A surface that mixes oily and charged groups poses a double problem. A binder has to cover the nonpolar patches, yet any charge it buries along the way gives up water and needs a partner in return. The site considered here, on a probable Brix domain-containing ribosomal biogenesis protein from a Candidatus Bathyarchaeota archaeon, is of this kind, with leucine, isoleucine and proline lying among arginines and acidic residues.

Target sequence: MTEKTVLLTTSRRPTKNMRTFCKDFSHSIPNVIRTNRGKLSLDGVAEKALELNLKKVIIVDRWKGGPGKLKFFEVTEKGLNVLPPTVYIRSVKLRRDFGNMPRGRRVKSVSIKELHGSLDVQKLGKAFSEFFEIPILSLREAANRGFDALMEIADEANCINLTFRLIPELIEVGPQLKISHLIWESAK

The binder is a nanobody, which starts as: QVQLQESGGGLVQAGGSLRLSCAASGTTFIVYADGWYRQAPGKQREWVAGILTNGRAAYADFVKGRFTISRDNAKNTVFLQMNSLKPEDTAVYYCNRLDLDEDISNVPWGKGTQVTVSS

Here is the predicted structure of the unmutated complex.
Amino acid sequence: MTEKTVLLTTSRRPTKNMRTFCKDFSHSIPNVIRTNRGKLSLDGVAEKALELNLKKVIIVDRWKGGPGKLKFFEVTEKGLNVLPPTVYIRSVKLRRDFGNMPRGRRVKSVSIKELHGSLDVQKLGKAFSEFFEIPILSLREAANRGFDALMEIADEANCINLTFRLIPELIEVGPQLKISHLIWESAK
Amino acid sequence: QVQLQESGGGLVQAGGSLRLSCAASGTTFIVYADGWYRQAPGKQREWVAGILTNGRAAYADFVKGRFTISRDNAKNTVFLQMNSLKPEDTAVYYCNRLDLDEDISNVPWGKGTQVTVSS
């Protein structure tokens, strides 16, 4: 059984696609538990996280009409404290849009695939490794250690691509995020 | 360069069985994943089953326990035992191989082997 460490929710009044993205994302990262935002304030989200004994929060917000923007937080006694980076997503491909996805296949463990490429890719992978408390492993290492999936982060011409691939199937299941840019500076 | 040759297809009645073989020749990868795929006319090629060199296997949901993938490392051969065949299993079946240490997606596809299941 995978220990939950992260609460995932949305901004208020999420679109259907935002809710589906959260579902798909949480199915690819088993440490993540999602909850409906409802009428919760940011302080209410922090209280919900503490109630569930979780110290980290992700909020999916709108950007350019959809999911979106990912904001990462630690939960402190004073509420949510923002963590870099803020991730701006140009587009999302949901799990249902990948053809031959095996139904009933559950991801119980995920690793970040060994990072190669730009500084932003390497920083993002390391930040996610720390935030989600998951290792960075080569495909060989992840397969040999019995991991169920890899999170793959790589440069593309005009974006960073983030997606998920099952082990041993070695097929992409997503969700896939085309990341337009990252903001590493904390608000201050 | 690795070459893959599928065999074992044929015509079988519904409920029957076939055993497909995928013989690999050429260099042997240190760590690899073998997969069986199928393609019916007018449809995209779809994944059926996969197996790692360490024996860890997985299957597409539509298999529902009817197929078993296995490997013989000494003969560099992968098998797909297909039981309880249905007419919807009719397709050309292909194998493929991926080196887990490389960013190379696949070995070139073989000719495939036709499986036809009559009602």
């Amino acid at each position: 059984m995978t220990e939950k460490t992260v609460l995932l929710t949305t901004s208020r009044r999420p679109t259907k696609n935002m809710r589906t993205f959260c579902k798909d994302f949480s199915h690819s990262i088993p440490n993540v538990i999602r909850t409906n935002r409802g009428k919760l304030s940011l302080d209410g989200v922090a209280e919900k996280a503490l109630e569930l004994n979780l110290k980290k929060v992700i909020i999916v917000d709108r950007w350019k009409g959809g999911p979106g923007k990912l904001k990462f937080f630690e939960v402190t006694e004073k509420g949510l404290n923002v963590l870099p980076p803020t991730v701006y997503i140009r587009s999302v491909k949901l799990r249902r849009d990948f053809g031959n996805m095996p139904r009933g296949r559950r991801v119980k463990s995920v690793s970040i695939k060994e990072l190669h490429g730009s500084l932003d890719v390497q920083k993002l992978g390391k930040a996610f490794s720390e935030f989600f408390e998951i290792p960075i492993l080569s495909l060989r290492e992840a397969a040999n250690r019995g991991f169920d999936a890899l999170m793959e982060i790589a440069d593309e011409a005009n974006c960073i691509n983030l997606t998920f691939r099952l082990i041993p199937e070695l097929i992409e299941v997503g969700p896939q995020l085309k990341i337009s840019h990252l903001i590493w500076e904390s608000a201050k | 360069q690795v070459q893959l040759q599928e065999s074992g297809g044929g015509l079988v009645q519904a409920g029957g069985s076939l055993r497909l073989s995928c013989a690999a020749s050429g260099t042997t990868f240190i760590v690899y994943a073998d997969g069986w795929y199928r393609q019916a006319p007018g449809k995209q090629r779809e994944w059926v089953a996969g197996i790692l060199t360490n024996g860890r296997a997985a299957y597409a949901d539509f298999v529902k326990g009817r197929f078993t993938i296995s490997r013989d490392n000494a003969k560099n051969t992968v098998f797909l035992q297909m039981n309880s065949l249905k007419p919807e299993d009719t397709a050309v079946y292909y194998c493929n191989r991926l080196d887990l240490d490389e960013d190379i997606s696949n070995v070139p596809w073989g000719k495939g082997t036709q499986v036809t299941v009559s009602s």

Residues are numbered sequentially along each chain, not by an antibody scheme. Every structure and verdict below is a model's prediction of the interface, and none comes from an experiment. Each round alters the parent sequence, meaning the best design so far, and is judged against it.

## Round 1: R56K

The binder's Arg56, in CDR2, forms a salt bridge with the target's Asp148, hydrogen-bonds to the backbone of Phe147 and Ile167, and rests against Gly146 and Pro168. It also lies near a like charge, the target's Arg105. With lysine in its place, the design underperforms in silico and has no reliable pose. Lysine keeps the charge, but its single amino group probably cannot reach as many acceptors as arginine's broad guanidinium group.

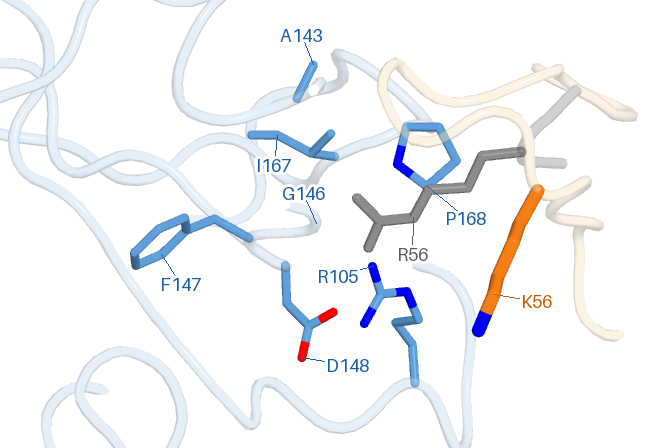
R56K laid onto the earlier design's pose near the target's Phe147, Asp148 and Ile167, with the old side chain gray, the new one orange and target residues blue. Each close-up shows one of several predicted models, with close polar atoms joined by dashes; the text goes by what most predictions agree on, which may be fewer bonds.

## Round 2: L52I/R56K/D101N

The same lysine now accompanies changes to Leu52, which lies against the target's Pro168, and to Asp101 in CDR3, which pairs with the target's Arg140. This variant also ranks lower, and its placement is uncertain. R56K alone could account for that, so little can be said about branching at 52 or removing the charge at 101.

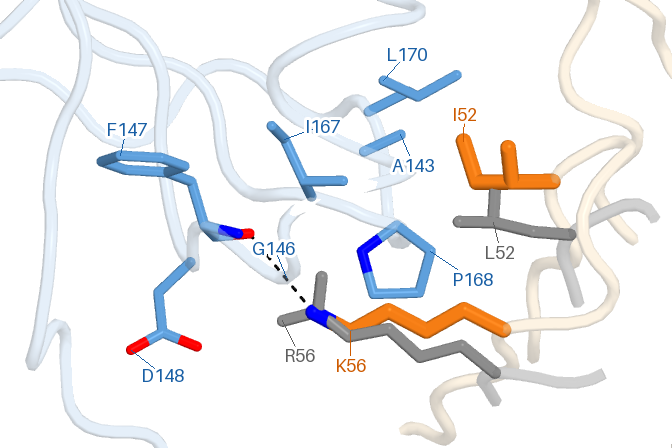
R56K and L52I, shown with the target's Asp148, Ile167, Pro168 and Leu170.

## Round 3: L98Y/D101E

In CDR3, Leu98 touches the target's Leu170, while Asp101 holds its salt bridge to Arg140. Changing both brings a large predicted gain, and the variant becomes the parent sequence.

Tyr98 spans the target's Leu139 and Leu170 and hydrogen-bonds to Arg165, and Glu101 keeps the bridge to Arg140. The binder's unchanged Asp103 now meets the target's Leu139 and pairs with Arg165, although Arg56 loses its packing against Pro168. A ring with a polar tip plausibly suits this border between leucines and arginine, but the two changes share the credit.

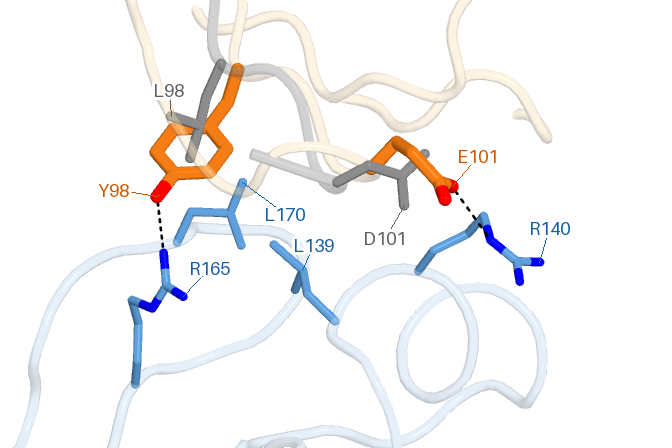
L98Y and D101E beside the target's Leu139, Arg140, Arg165 and Leu170.

## Round 4: A33G/A58D/L100Y

The binder's Ala33 touches the target's Leu170, Ala58 sits against Pro168 and Glu169, and Leu100 now contacts Leu139, Arg140 and Leu170. The triple change ranks far lower, with no dependable pose. Glycine removes a packing methyl group, aspartate brings negative charge toward the target's Glu169, and tyrosine may be too bulky. Any of these could be responsible.

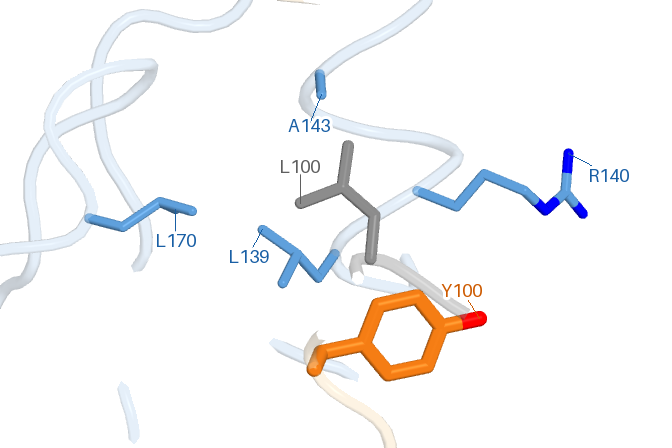
L100Y laid onto the earlier design's pose, among the target's Leu139, Arg140, Ala143 and Leu170.

## Round 5: A33V

This time Ala33, the small CDR1 residue against the target's Leu170, is enlarged on its own. The modelled interface deteriorates. Val33 reaches the target's Pro168 as well as Leu170, but the binder's Tyr98 and Asp103 both lose their polar links to Arg165. The extra bulk may shift the fit enough to cost more than the new contact supplies.

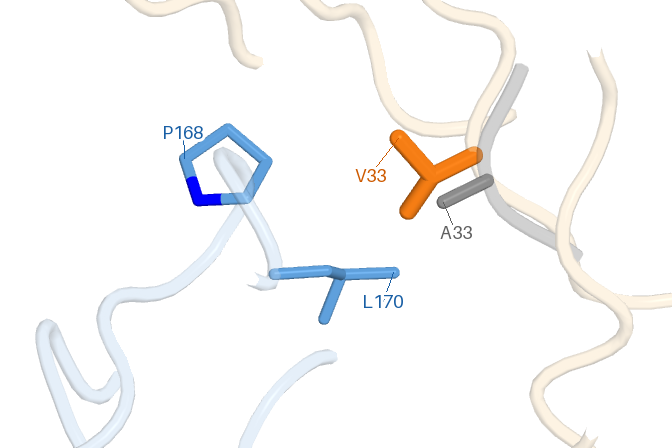
A33V next to the target's Pro168 and Leu170.

## Round 6: Y59L

Tyr59 in CDR2 has no consistent contact with the target. Replacing it with leucine yields a predicted gain, and the change is carried forward. Leu59 makes no consistent contact either, so the contacts do not explain the result.

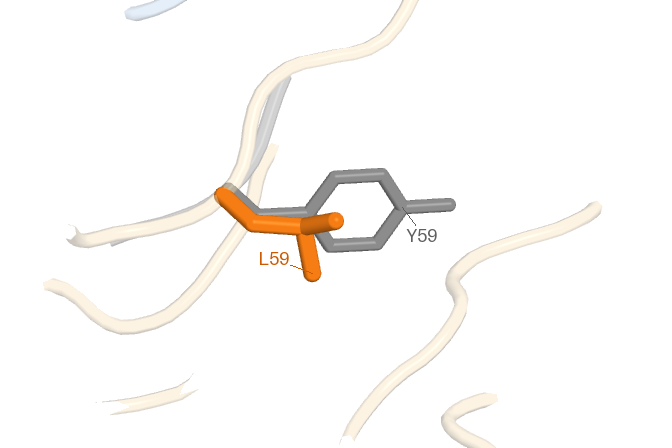
Y59L, with no target residue near enough to be drawn.

## Round 7: R56N

Arg56 still engages the target's Asp148 and the backbone of Phe147 and Ile167. Asparagine here produces a large predicted loss. Asn56 only grazes the target's Ala143 and Asn144. Although an amide can donate hydrogen bonds, this one is uncharged and seems too short to reach arginine's partners.

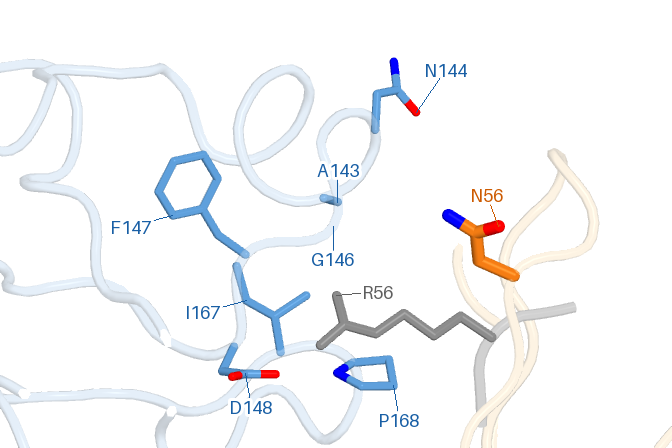
R56N with the target's Ala143, Asn144, Phe147, Asp148 and Ile167.

## Round 8: L52Y/A58L

The binder's Leu52 and Ala58 both rest on the target's Pro168, and Ala58 also touches Glu169. Enlarging the pair makes the design underperform badly in silico, and the model cannot place it with confidence. Crowding around the rigid proline is a reasonable inference, though neither change is tested alone.

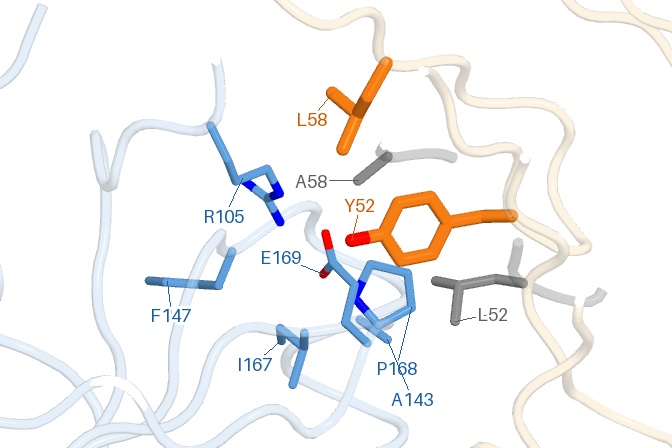
L52Y and A58L around the target's Ile167, Pro168 and Glu169.

## Round 9: R56M/A57Y

Methionine replaces Arg56, the partner of the target's Asp148, and tyrosine replaces Ala57, which only brushes Pro168. The result ranks well below the parent sequence. Met56 lies against the target's Ile167 and Pro168 without the salt bridge or backbone hydrogen bonds, while Tyr57 stays as peripheral as alanine. The missing polar contacts are the likelier cause, in keeping with the earlier changes at 56.

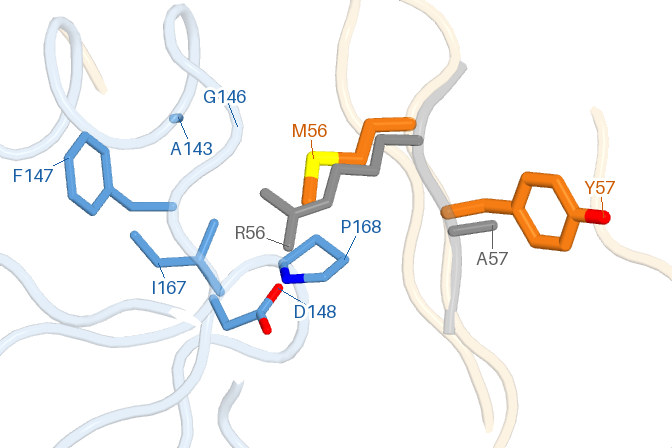
R56M and A57Y near the target's Asp148, Ile167 and Pro168.

## Round 10: L52R/Y98P

Leu52 covers the target's Pro168, and Tyr98 links Leu139, Leu170 and Arg165. The modelled interface deteriorates sharply with this pair of changes, leaving no trustworthy pose. Arginine puts a charge at a nonpolar contact, while proline removes the aromatic ring and constrains the CDR3 backbone. Either could be the source of the loss.

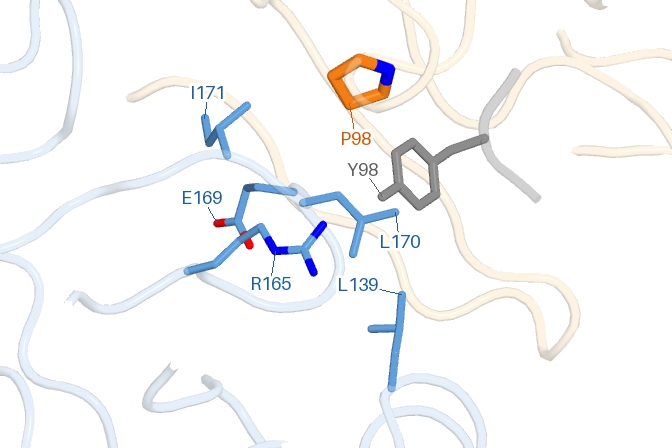
Y98P laid onto the earlier design's pose, by the target's Leu139, Arg165 and Leu170.

## Round 11: D103Y

In the parent sequence, the binder's Asp103 forms salt bridges with the target's Lys113 and Arg165 and touches Leu139. Tyrosine at this position ranks far lower and keeps no stable contact with the target. As a lone change, it points fairly directly to the value of a compact carboxylate between these basic side chains.

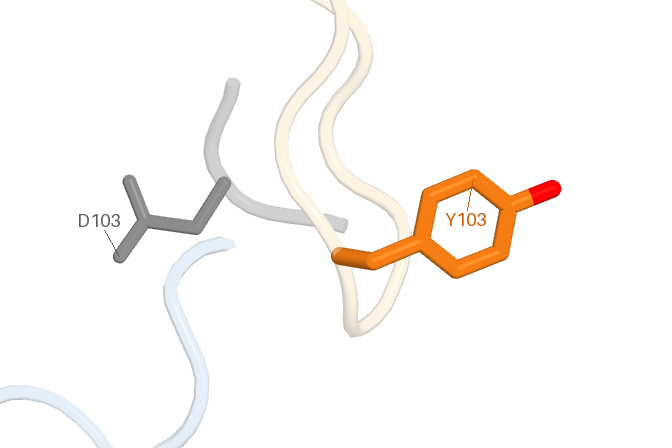
D103Y with the old binder laid onto the new pose, where no target residue is close enough to be drawn.

## Round 12: A58N

Ala58, against the target's Pro168 and Glu169, is now changed by itself. The outcome is a predicted loss. Asn58 keeps both contacts and adds a hydrogen bond to Glu169, but the binder's Asp103 loses its bridge to the target's Arg165. As in round 5, a larger residue may gain locally while disturbing the fit elsewhere.

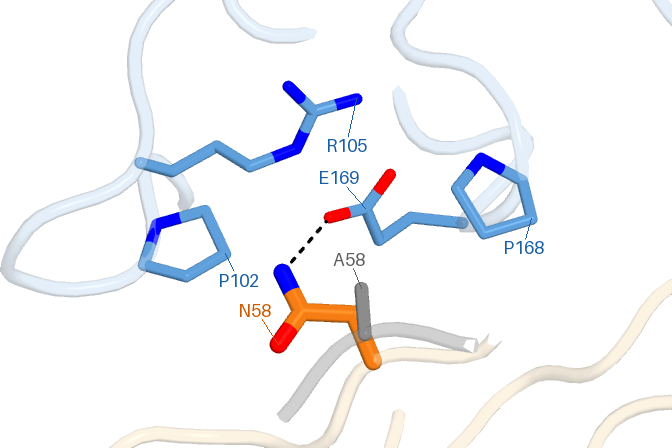
A58N with the target's Pro102, Arg105, Pro168 and Glu169.

## Round 13: L52S/Y98N/E101Q

Leu52 packs against the target's Pro168, Tyr98 against Leu139 and Leu170, and Glu101 pairs with Arg140. With neutral polar residues at all three positions, the design underperforms by a wide margin in silico and finds no convincing pose. Nonpolar surface and a complementary charge disappear together, so their costs cannot be separated.

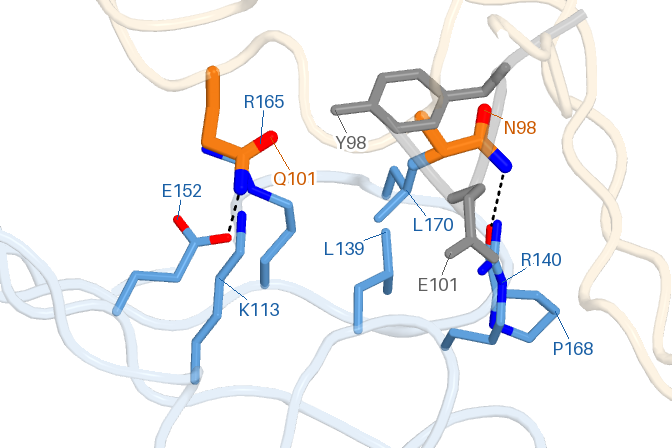
Y98N and E101Q amid the target's Leu139, Arg140, Arg165 and Leu170.

## Round 14: R56L

Leucine takes the place of Arg56, which binds the target's Asp148 and the nearby backbone in the model. A large predicted loss follows, and the pose becomes uncertain. A hydrocarbon side chain offers nothing to these acceptors. Taken with lysine, asparagine and methionine, this suggests that the site needs reach, charge and multiple hydrogen-bond donors together.

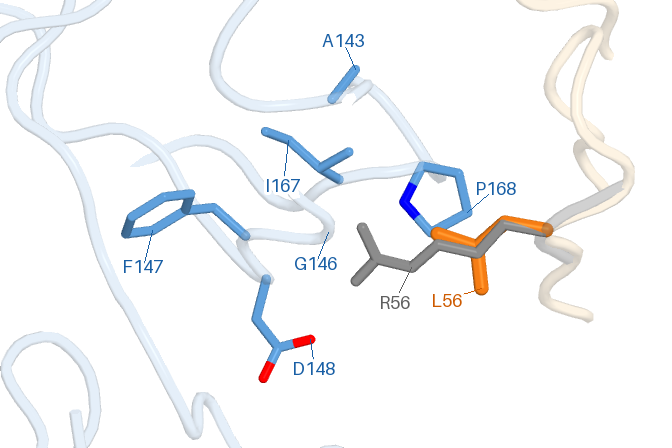
R56L facing the target's Gly146, Phe147, Asp148 and Ile167.

## Round 15: V31D/S105R/V107G

Val31 in CDR1 now makes only glancing contact with the target's Arg140, and the binder's Ser105 and Val107 in CDR3 have no regular target partners. The variant outperforms the parent sequence in silico and replaces it.

Asp31 packs against the target's Arg140, forms a salt bridge with it and hydrogen-bonds to Asn144. The binder's Arg105 and Gly107 remain out of steady contact, and Leu100 loses touch with the target's Leu170. Asp31 is the most visible explanation, though the other changes could act through the shape of the loop.

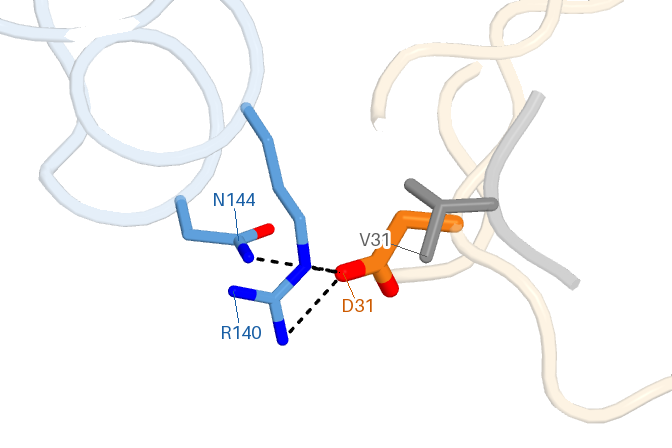
V31D beside the target's Arg140 and Asn144.

## Round 16: D31T/Y98W

Asp31 engages the target's Arg140 and Asn144, while Tyr98 lies on Leu139 and Leu170, no longer hydrogen-bonded to Arg165. The double change ranks about level with the parent sequence, which is retained. Thr31 keeps only the packing against Arg140, and Trp98 extends over Arg165 as well as both leucines. Broader packing may offset the lost polar contacts, or both changes may matter little.

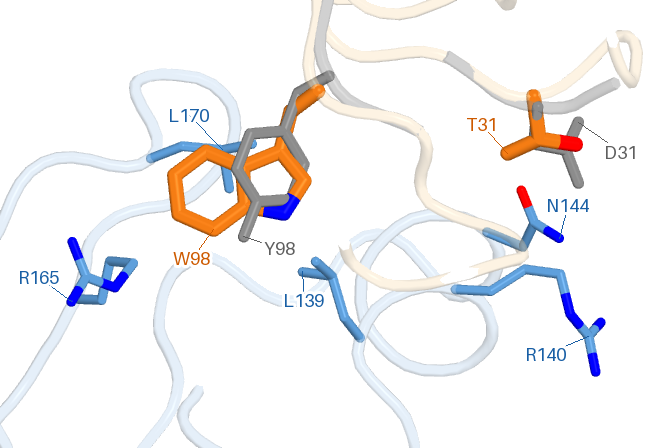
Y98W and D31T with the target's Leu139, Arg140, Asn144, Arg165 and Leu170.

## What the target wants

The best design comes from round 15 and carries V31D/Y59L/L98Y/D101E/S105R/V107G. It ranks far above the start, with a confidently predicted interface.

Final sequence: QVQLQESGGGLVQAGGSLRLSCAASGTTFIDYADGWYRQAPGKQREWVAGILTNGRAALADFVKGRFTISRDNAKNTVFLQMNSLKPEDTAVYYCNRYDLEEDIRNGPWGKGTQVTVSS

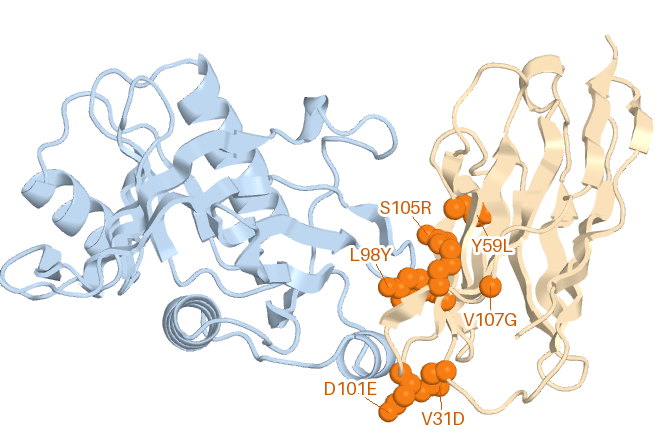
The final complex, with the target pale blue, the binder pale orange and the side chains that differ from the start as orange spheres.

The predictions most clearly favor arginine at binder position 56, facing the target's Asp148 and surrounding backbone, and aspartate at 103, between the target's Lys113 and Arg165. They also favor an aromatic ring at 98 over the target's Leu139 and Leu170, and acidic residues at 31 and 101 toward Arg140, although these were changed only in combination and the acid at 31 may be dispensable.

The binder's Leu52 and Leu100 cover the target's Pro168 and Leu139 respectively, and framework Trp47, never varied, rests on Glu169 and Ile171. Alanine is preferred at binder positions 33 and 58, and leucine at 59 helps for reasons the contacts leave open. The models argue against replacing Arg56, even with lysine, removing the acid at 103, or enlarging the two alanines to win a local contact at the expense of pairing with the target's Arg165.